# Editing a minibinder against acylphosphatase

Target, acylphosphatase: MSQSSPQLTQLQFEVHGRVQGVFFRAHTVSHAQKLGLVGWCANTARRTVVGEVQGPEDKVEEMKYWLGHVGSPASSITRLDVAKVGPIEALGFGEMSRRPNVP

Starting minibinder: MSRYERDIEQMYELAKDDIPDPHDRRIFVSYFQNGGGGNLTAAERRRVRELIRYYMRPLRAFLAAQ

Predicted structure:
């Protein structure tokens, strides 16, 4: 069987722990960009980080691991909640960016 | 613009909405947008300088990792 094209995948997430005040979003954007992913992330009023990443399935899986187990150097991650994960037909964003804080 | 001034600008852009405490965030933004925070109390200006000091080391580490 010939090699198929990589499946595009989306991951919508919320990261809990000591994840604000530690440049978590800046590191998230940097790491996602290195993986070739697009999307966004933002701090919440509940001291969590939420966002979405999109791209090749294997790279999204790598990003999911980073969000749940690695994070920024000064962070301490207690839980990664996945609000949505699954295939998509096309990328919905042109870049990876930090967004203004959300409720 | 000097390297220090560029670093301060980058630190401000990354930190201004990274600060968890809403009061700290507000005075931090005011300090940078209002010419050193003349409208802030002395205690508030002192707090902002503490935040700047806190964020400059993580900034340098972040930039080195890029």
């Amino acid at each position: 069987m010939s090699q198929s094209s990589p499946q595009l995948t989306q991951l919508q997430f919320e990261v809990h722990g000591r994840v604000q005040g530690v440049f978590f979003r800046a590191h998230t954007v940097s790491h996602a960009q290195k993986l070739g992913l697009v999307g966004w992330c933002a701090n919440t009023a509940r001291r969590t980080v939420v966002g979405e990443v999109q791209g090749p399935e294997d790279k999204v899986e790598e990003m999911k691991y980073w969000l749940g187990h690695v994070g920024s150097p000064a962070s301490s991650i207690t839980r990664l909640d996945v609000a949505k994960v699954g295939p998509i037909e096309a990328l919905g964003f042109g870049e990876m960016s930090r967004r203004p804080n959300v409720p | 613009m000097s390297r220090y001034e560029r670093d301060i600008e980058q630190m401000y852009e990354l930190a201004k909405d990274d600060i968890p405490d809403p009061h700290d965030r507000r005075i931090f933004v005011s300090y940078f947008q209002n010419g050193g925070g003349g409208n802030l109390t002395a205690a508030e200006r002192r707090r902002v300088r503490e935040l700047i000091r806190y964020y400059m080391r993580p900034l340098r580490a972040f930039l080195a990792a890029q």

All structures and binding outcomes here were computed rather than measured.

## Round 1: A15G/F62M

A15G/F62M was predicted to enhance binding over the starting design, and became the parent. In binder helix 3, F62 had rested against target A26, H27 and S30, whereas M62 found no steady partner. In helix 1, A15 had met target F23, which G15 only grazed.

The gain may have come from an accompanying shift in pose. Binder M11 reached target F23 and A26, and binder Q10 hydrogen-bonded to target Q33. In exchange, binder E13, L14 and D17 lost contacts with target R98, F23 and R25, respectively.

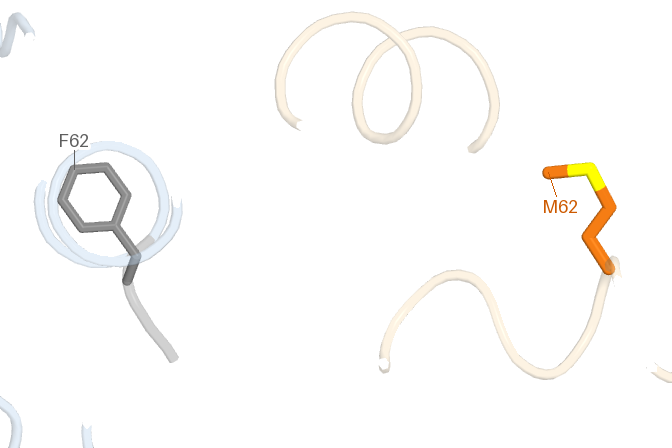
F62M with the old binder overlaid on the new pose, the old side chain gray and the new orange; target residues, blue in close-ups, were too distant to draw. In every panel, a dashed line is a polar contact in that particular model; the text follows the consensus of the predictions, so the two can differ.

## Round 2: M11K/G15W

Against the parent, M11K/G15W likely lost heavily on binding. These helix 1 positions had faced target F23 and A26, with M11 also touching target H27. The variant could not be placed reliably, perhaps because a charge and a bulky indole suited this close, largely nonpolar contact poorly.

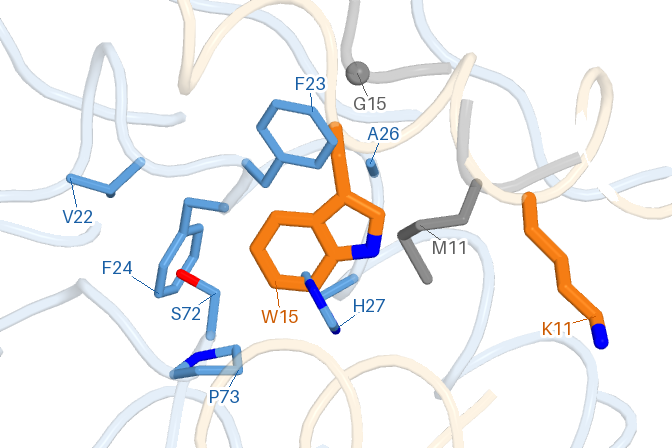
M11K/G15W overlaid on the parent's pose, near target F23, A26 and H27.

## Round 3: P20D/Y55F

P20D/Y55F made the binder a much looser predicted partner, with no dependable pose. Loop residue P20 had skimmed target G21, while Y55 in helix 3 had lain against target V22 and F23. Aspartate may have loosened the loop, or the tyrosine hydroxyl may have mattered, although Y55's hydrogen bond to target H27 involved backbone.

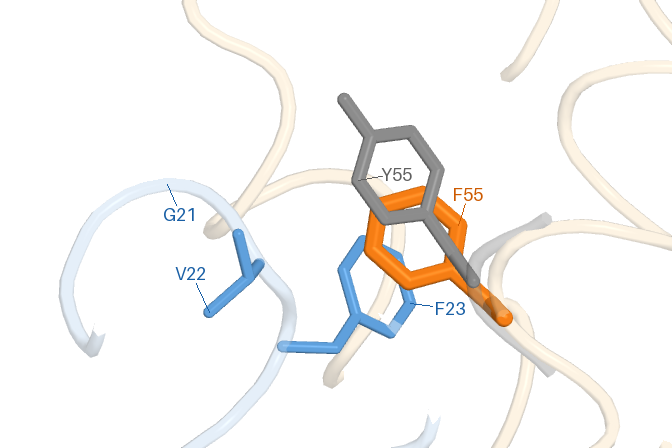
Y55F overlaid on the parent's pose, with target G21, V22 and F23.

## Round 4: I19T/E50R

Relative to the parent, I19T/E50R seemed to strongly disfavor the modelled complex, leaving its geometry uncertain. Binder loop residue I19 had leaned on target F23, and smaller, polar threonine would probably cover that ring less well. E50 in helix 3 had no steady partner, but its charge reversal could also have contributed.

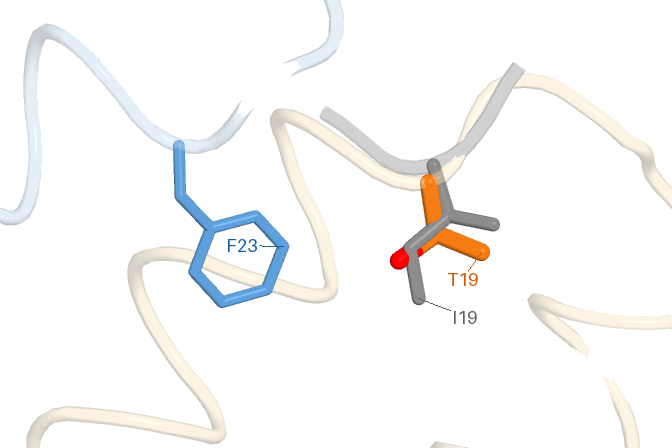
I19T overlaid on the parent's pose, beside target F23.

## Round 5: M11T/D17W

For M11T/D17W, predicted affinity declined sharply and no clear binding mode emerged. Threonine shortened the side chain that had reached target F23, A26 and H27. Tryptophan removed the loop charge that had paired with target R98. Either loss could explain the result.

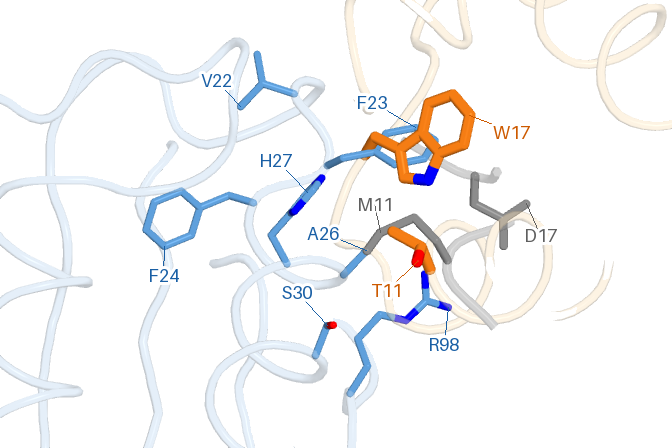
M11T/D17W overlaid on the parent's pose, near target F23, A26, H27 and R98.

## Round 6: I19V/Y54N

With I19V/Y54N, the computed verdict was severe impairment. Binder I19 had touched target F23, and Y54 in helix 3 had hydrogen-bonded to target R18 while resting on target A74. Both replacements were shorter and may have fallen out of reach, but the pose was too uncertain to tell.

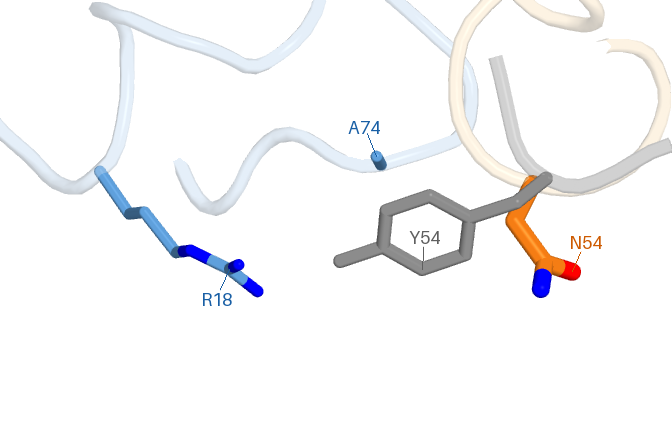
Y54N overlaid on the parent's pose, with target R18 and A74.

## Round 7: D18E/M56Q

D18E/M56Q was predicted to reduce binding greatly and gave no trustworthy pose. Binder loop residue D18 had hydrogen-bonded to the backbone of target G21, V22 and F23 and formed a salt bridge with target R25. Glutamate kept the charge, but its extra carbon may have misaligned that network. In helix 3, M56Q also made a contact with target F23 more polar.

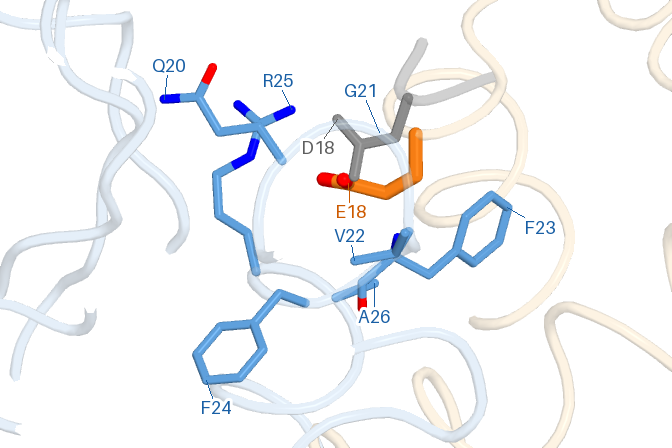
D18E overlaid on the parent's pose, with target Q20 through A26.

## Round 8: Q10L/R57E

Against the parent, Q10L/R57E likely lost on binding by a wide margin. Leucine in helix 1 could not reproduce Q10's hydrogen bond to target Q33. Glutamate in helix 3 shortened a side chain that had lain along target P73 and reversed its charge. The variant's own contacts remained unresolved.

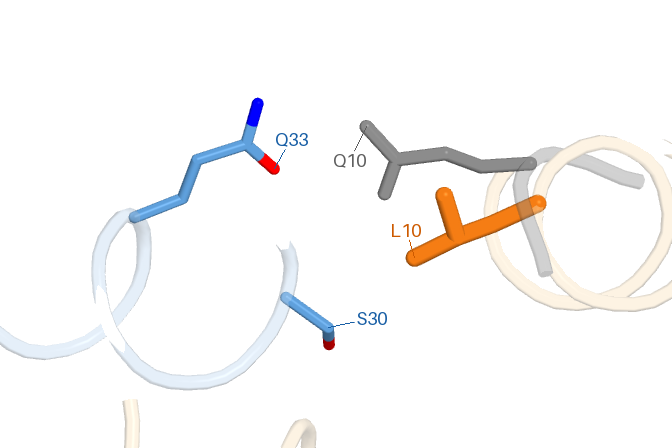
Q10L overlaid on the parent's pose, with target S30 and Q33.

## Round 9: F28K/Y54L

F28K/Y54L gave the target a far looser predicted partner that could not be positioned convincingly. F28 in binder helix 2 had contacted target F23, so lysine replaced an aromatic neighbor of that ring with a charge. Leucine lacked the hydroxyl available to Y54 for bonding with target R18. Both edits plausibly hurt.

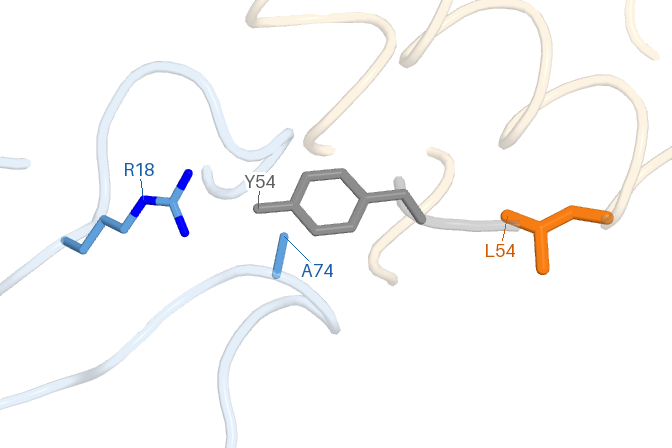
Y54L overlaid on the parent's pose, with target R18 and A74.

## Round 10: P20V/Y55L

P20V/Y55L appeared to strongly disfavor complex formation in the prediction, and no reliable pose formed. Leucine was hydrophobic but lacked the flat ring that Y55 had laid against target V22 and F23. Valine also removed proline's restraint on the loop near target G21, so the ring alone could not be blamed.

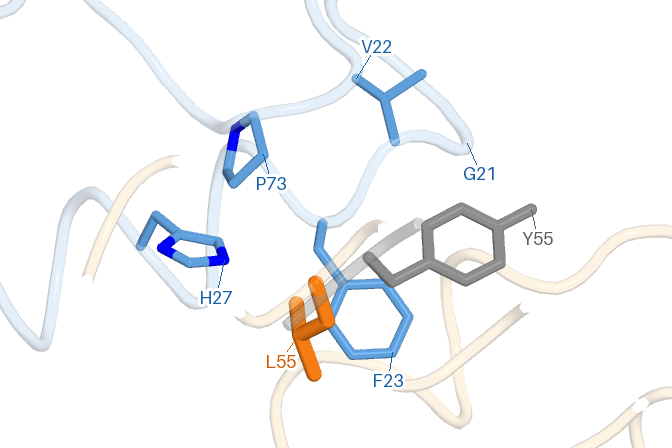
Y55L overlaid on the parent's pose, near target V22, F23 and H27.

## Round 11: I19R/Y55F

For I19R/Y55F, modelled affinity fell steeply and the placement was doubtful. Arginine put a charge where I19 had made a nonpolar contact with target F23. Y55F had now appeared in two losing pairs, which suggested a role for the hydroxyl without isolating it.

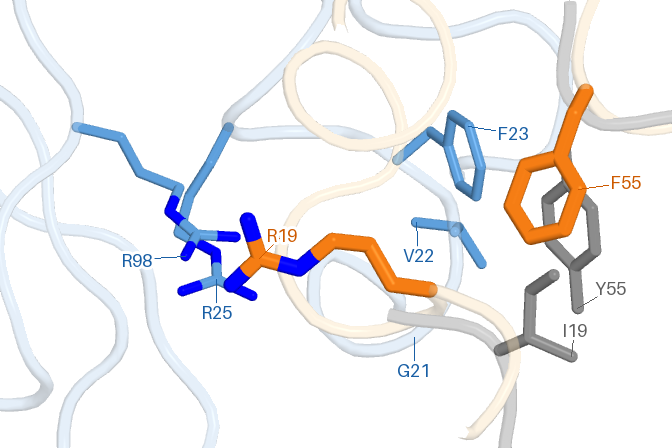
I19R/Y55F overlaid on the parent's pose, near target G21, F23, R25 and R98.

## Round 12: G15A/P58L

With G15A/P58L, the computed verdict was a large improvement, and the variant became the parent. P58 in helix 3 had lacked a steady contact, whereas L58 nestled against target V22 and F23. The restored A15 only brushed target F23. Added nonpolar contact probably helped, and replacing glycine and proline may have steadied both helices.

The pose shifted again. Binder L14 regained target F23, and binder D17 regained its salt bridge to target R25 and a backbone hydrogen bond to target N43. The contacts that binder Q10 and M11 had gained in round 1 disappeared.

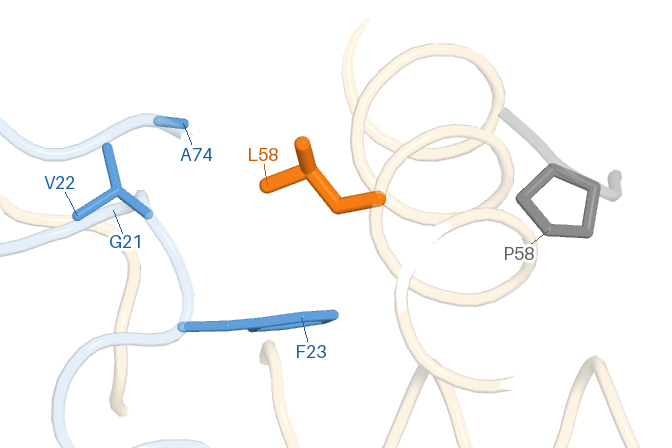
P58L with the old binder overlaid on the new pose, beside target G21, V22, F23 and A74.

## Round 13: E13Q/Y55M

The prediction for E13Q/Y55M was greatly reduced binding, without a settled pose. In this parent, Y55 had hydrogen-bonded to the backbone of target G21 and pressed against G21 and F23. Methionine offered neither hydroxyl nor ring. E13 in helix 1 had only grazed target R98, though neutralizing it may have weakened their attraction.

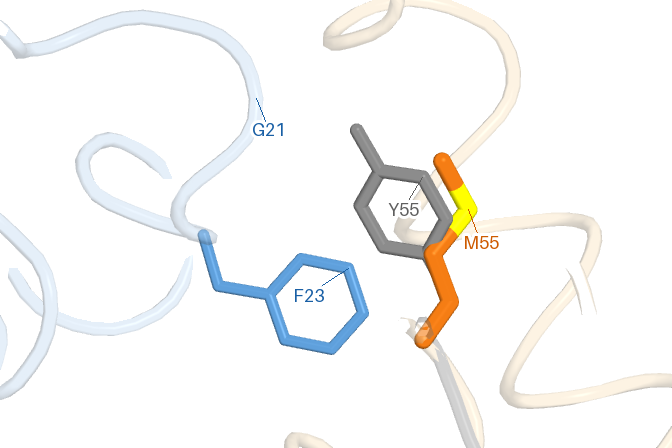
Y55M overlaid on the parent's pose, with target G21 and F23.

## Round 14: L14H/Y55V

Against the parent, L14H/Y55V likely lost badly on binding. L14 in helix 1 had covered target F23 and A26, and histidine was more polar. Valine was probably too short to replace Y55 at target G21 and F23. Disturbing two neighbors of the same ring may explain why no credible pose remained.

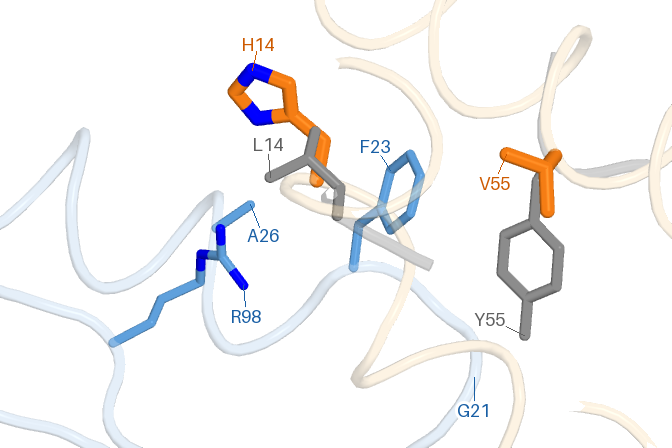
L14H/Y55V overlaid on the parent's pose, with target G21, F23, A26 and R98.

## Round 15: P20S/L58F

P20S/L58F yielded a much looser partner in the model, with uncertain contacts. Binder P20 had sat against target Q20 and R47, and binder L58 against target V22 and F23. Serine may have made the loop too flexible, or phenylalanine may have overfilled a space that suited leucine.

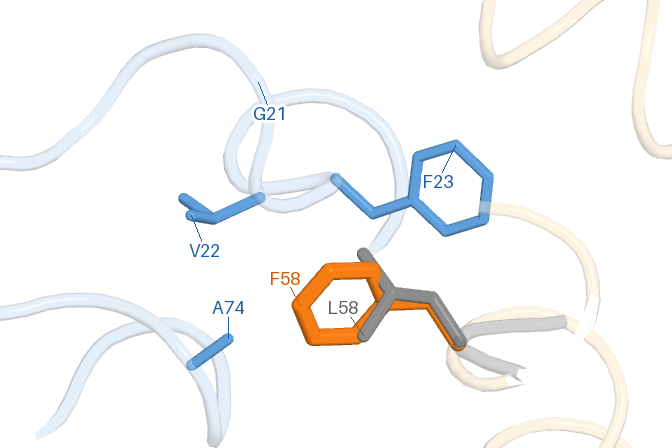
L58F overlaid on the parent's pose, with target G21, V22, F23 and A74.

## Round 16: I19M/R25K

Relative to the parent, I19M/R25K seemed to disfavor the predicted complex. In the loop, I19 no longer had a steady partner, and M19 merely skimmed target G21. In helix 2, K25 lost the faint contact between binder R25 and target N101.

These local changes explained little, and the cost may have been indirect. Binder D17 lost its salt bridges to target R25 and R98 and its backbone hydrogen bond to target N101, although binder D18 gained one to target N43.

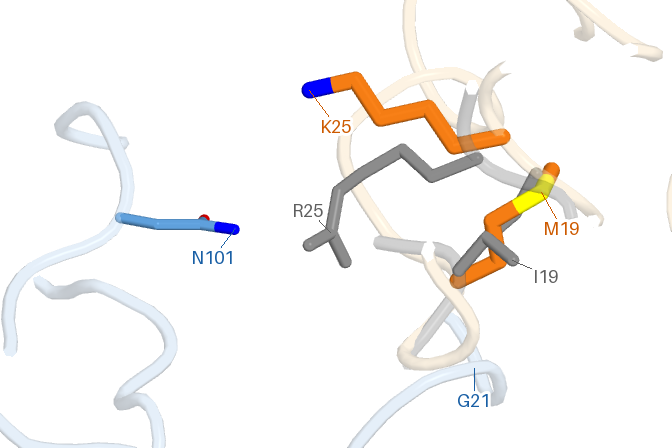
I19M/R25K with target G21 and N101.

## Round 17: A61T/M62F

For A61T/M62F, predicted affinity improved, and both helix 3 edits passed into the parent. T61 reached target P73, where A61 had made no steady contact. M62 had touched only target H27, while the restored F62 spanned A26, H27 and S30, suggesting that a broad ring suited this helical surface in this pose.

Binder A65 and Q66 also gained hydrogen bonds to target K34 and S30, respectively, and binder A15 settled onto target F23. Neither edit could be credited alone.

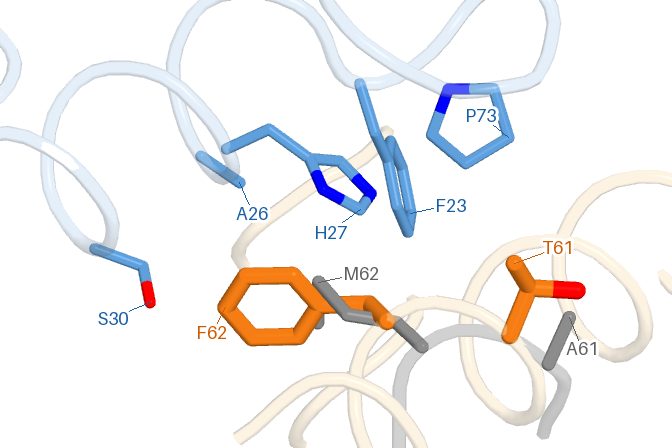
A61T/M62F with target F23, A26, H27, S30 and P73.

## Round 18: Y55M/Q66G

With Y55M/Q66G, the computed verdict was impairment. M55 kept contact with target G21 and F23 but lost tyrosine's hydrogen bond to the G21 backbone. At the binder's C-terminus, G66 gave up the hydrogen bond to target S30 and only grazed target K34. A new contact between binder L59 and target F23 apparently did not compensate.

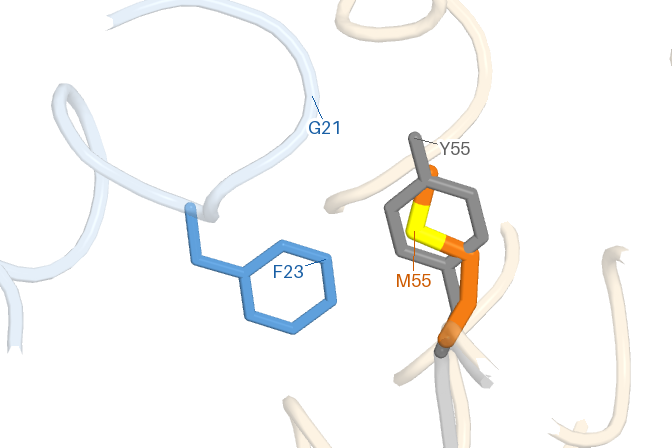
Y55M with target G21 and F23.

## Round 19: D18M/Y55W

D18M/Y55W was predicted to reduce binding severely and left no dependable pose. Methionine removed the carboxylate that had engaged the target's G21–F23 backbone, R25 and N43. Tryptophan replaced Y55 with a larger ring lacking the hydroxyl, and may have crowded the same target loop.

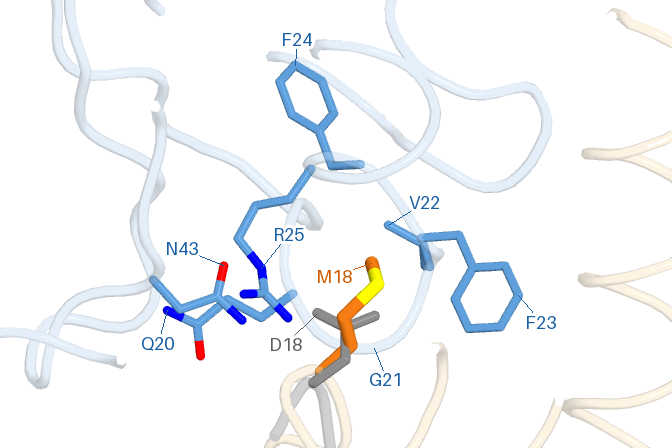
D18M overlaid on the parent's pose, with target Q20 through R25 and N43.

## The final design

The best design came from round 17: MSRYERDIEQMYELAKDDIPDPHDRRIFVSYFQNGGGGNLTAAERRRVRELIRYYMRLLRTFLAAQ

It had a confidently modelled interface and far better predicted binding than the start. Both round 1 edits had been reversed, leaving P58L/A61T as the only differences.

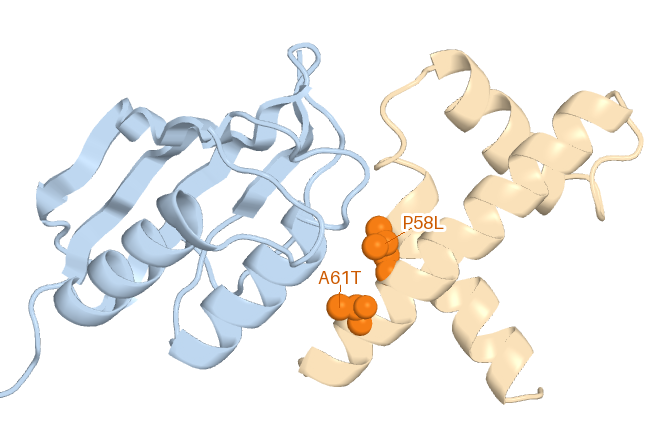
The final complex, with the target pale blue, the binder pale orange and the P58L/A61T side chains as orange spheres.

## What the target wanted from a binder

The predictions favored an acidic binder loop against the target's G21–F23 loop. Binder D18 supplied a short carboxylate for that backbone and for target R25 and N43, while D17 paired with target R25 and R98. Binder P20 offered a rigid contact with target Q20 and R47.

They also favored nonpolar side chains around target F23: leucine at binder positions 14 and 58, a small residue at 15, and tyrosine at 55. Binder Y54 and Y55 both hydrogen-bonded to the backbone of target G21. Farther along helix 3, T61 met target P73 and aromatic F62 covered target A26, H27 and S30, with binder A65 and Q66 adding hydrogen bonds at the end.

The predictions disfavored variants that replaced binder D17, D18, I19, P20, Y54 or Y55, placed polar or charged groups beside target F23, or put large rings at binder positions 15 or 58. Because every edit came paired with another, and contacts moved with the pose, these preferences for individual positions remained inferences.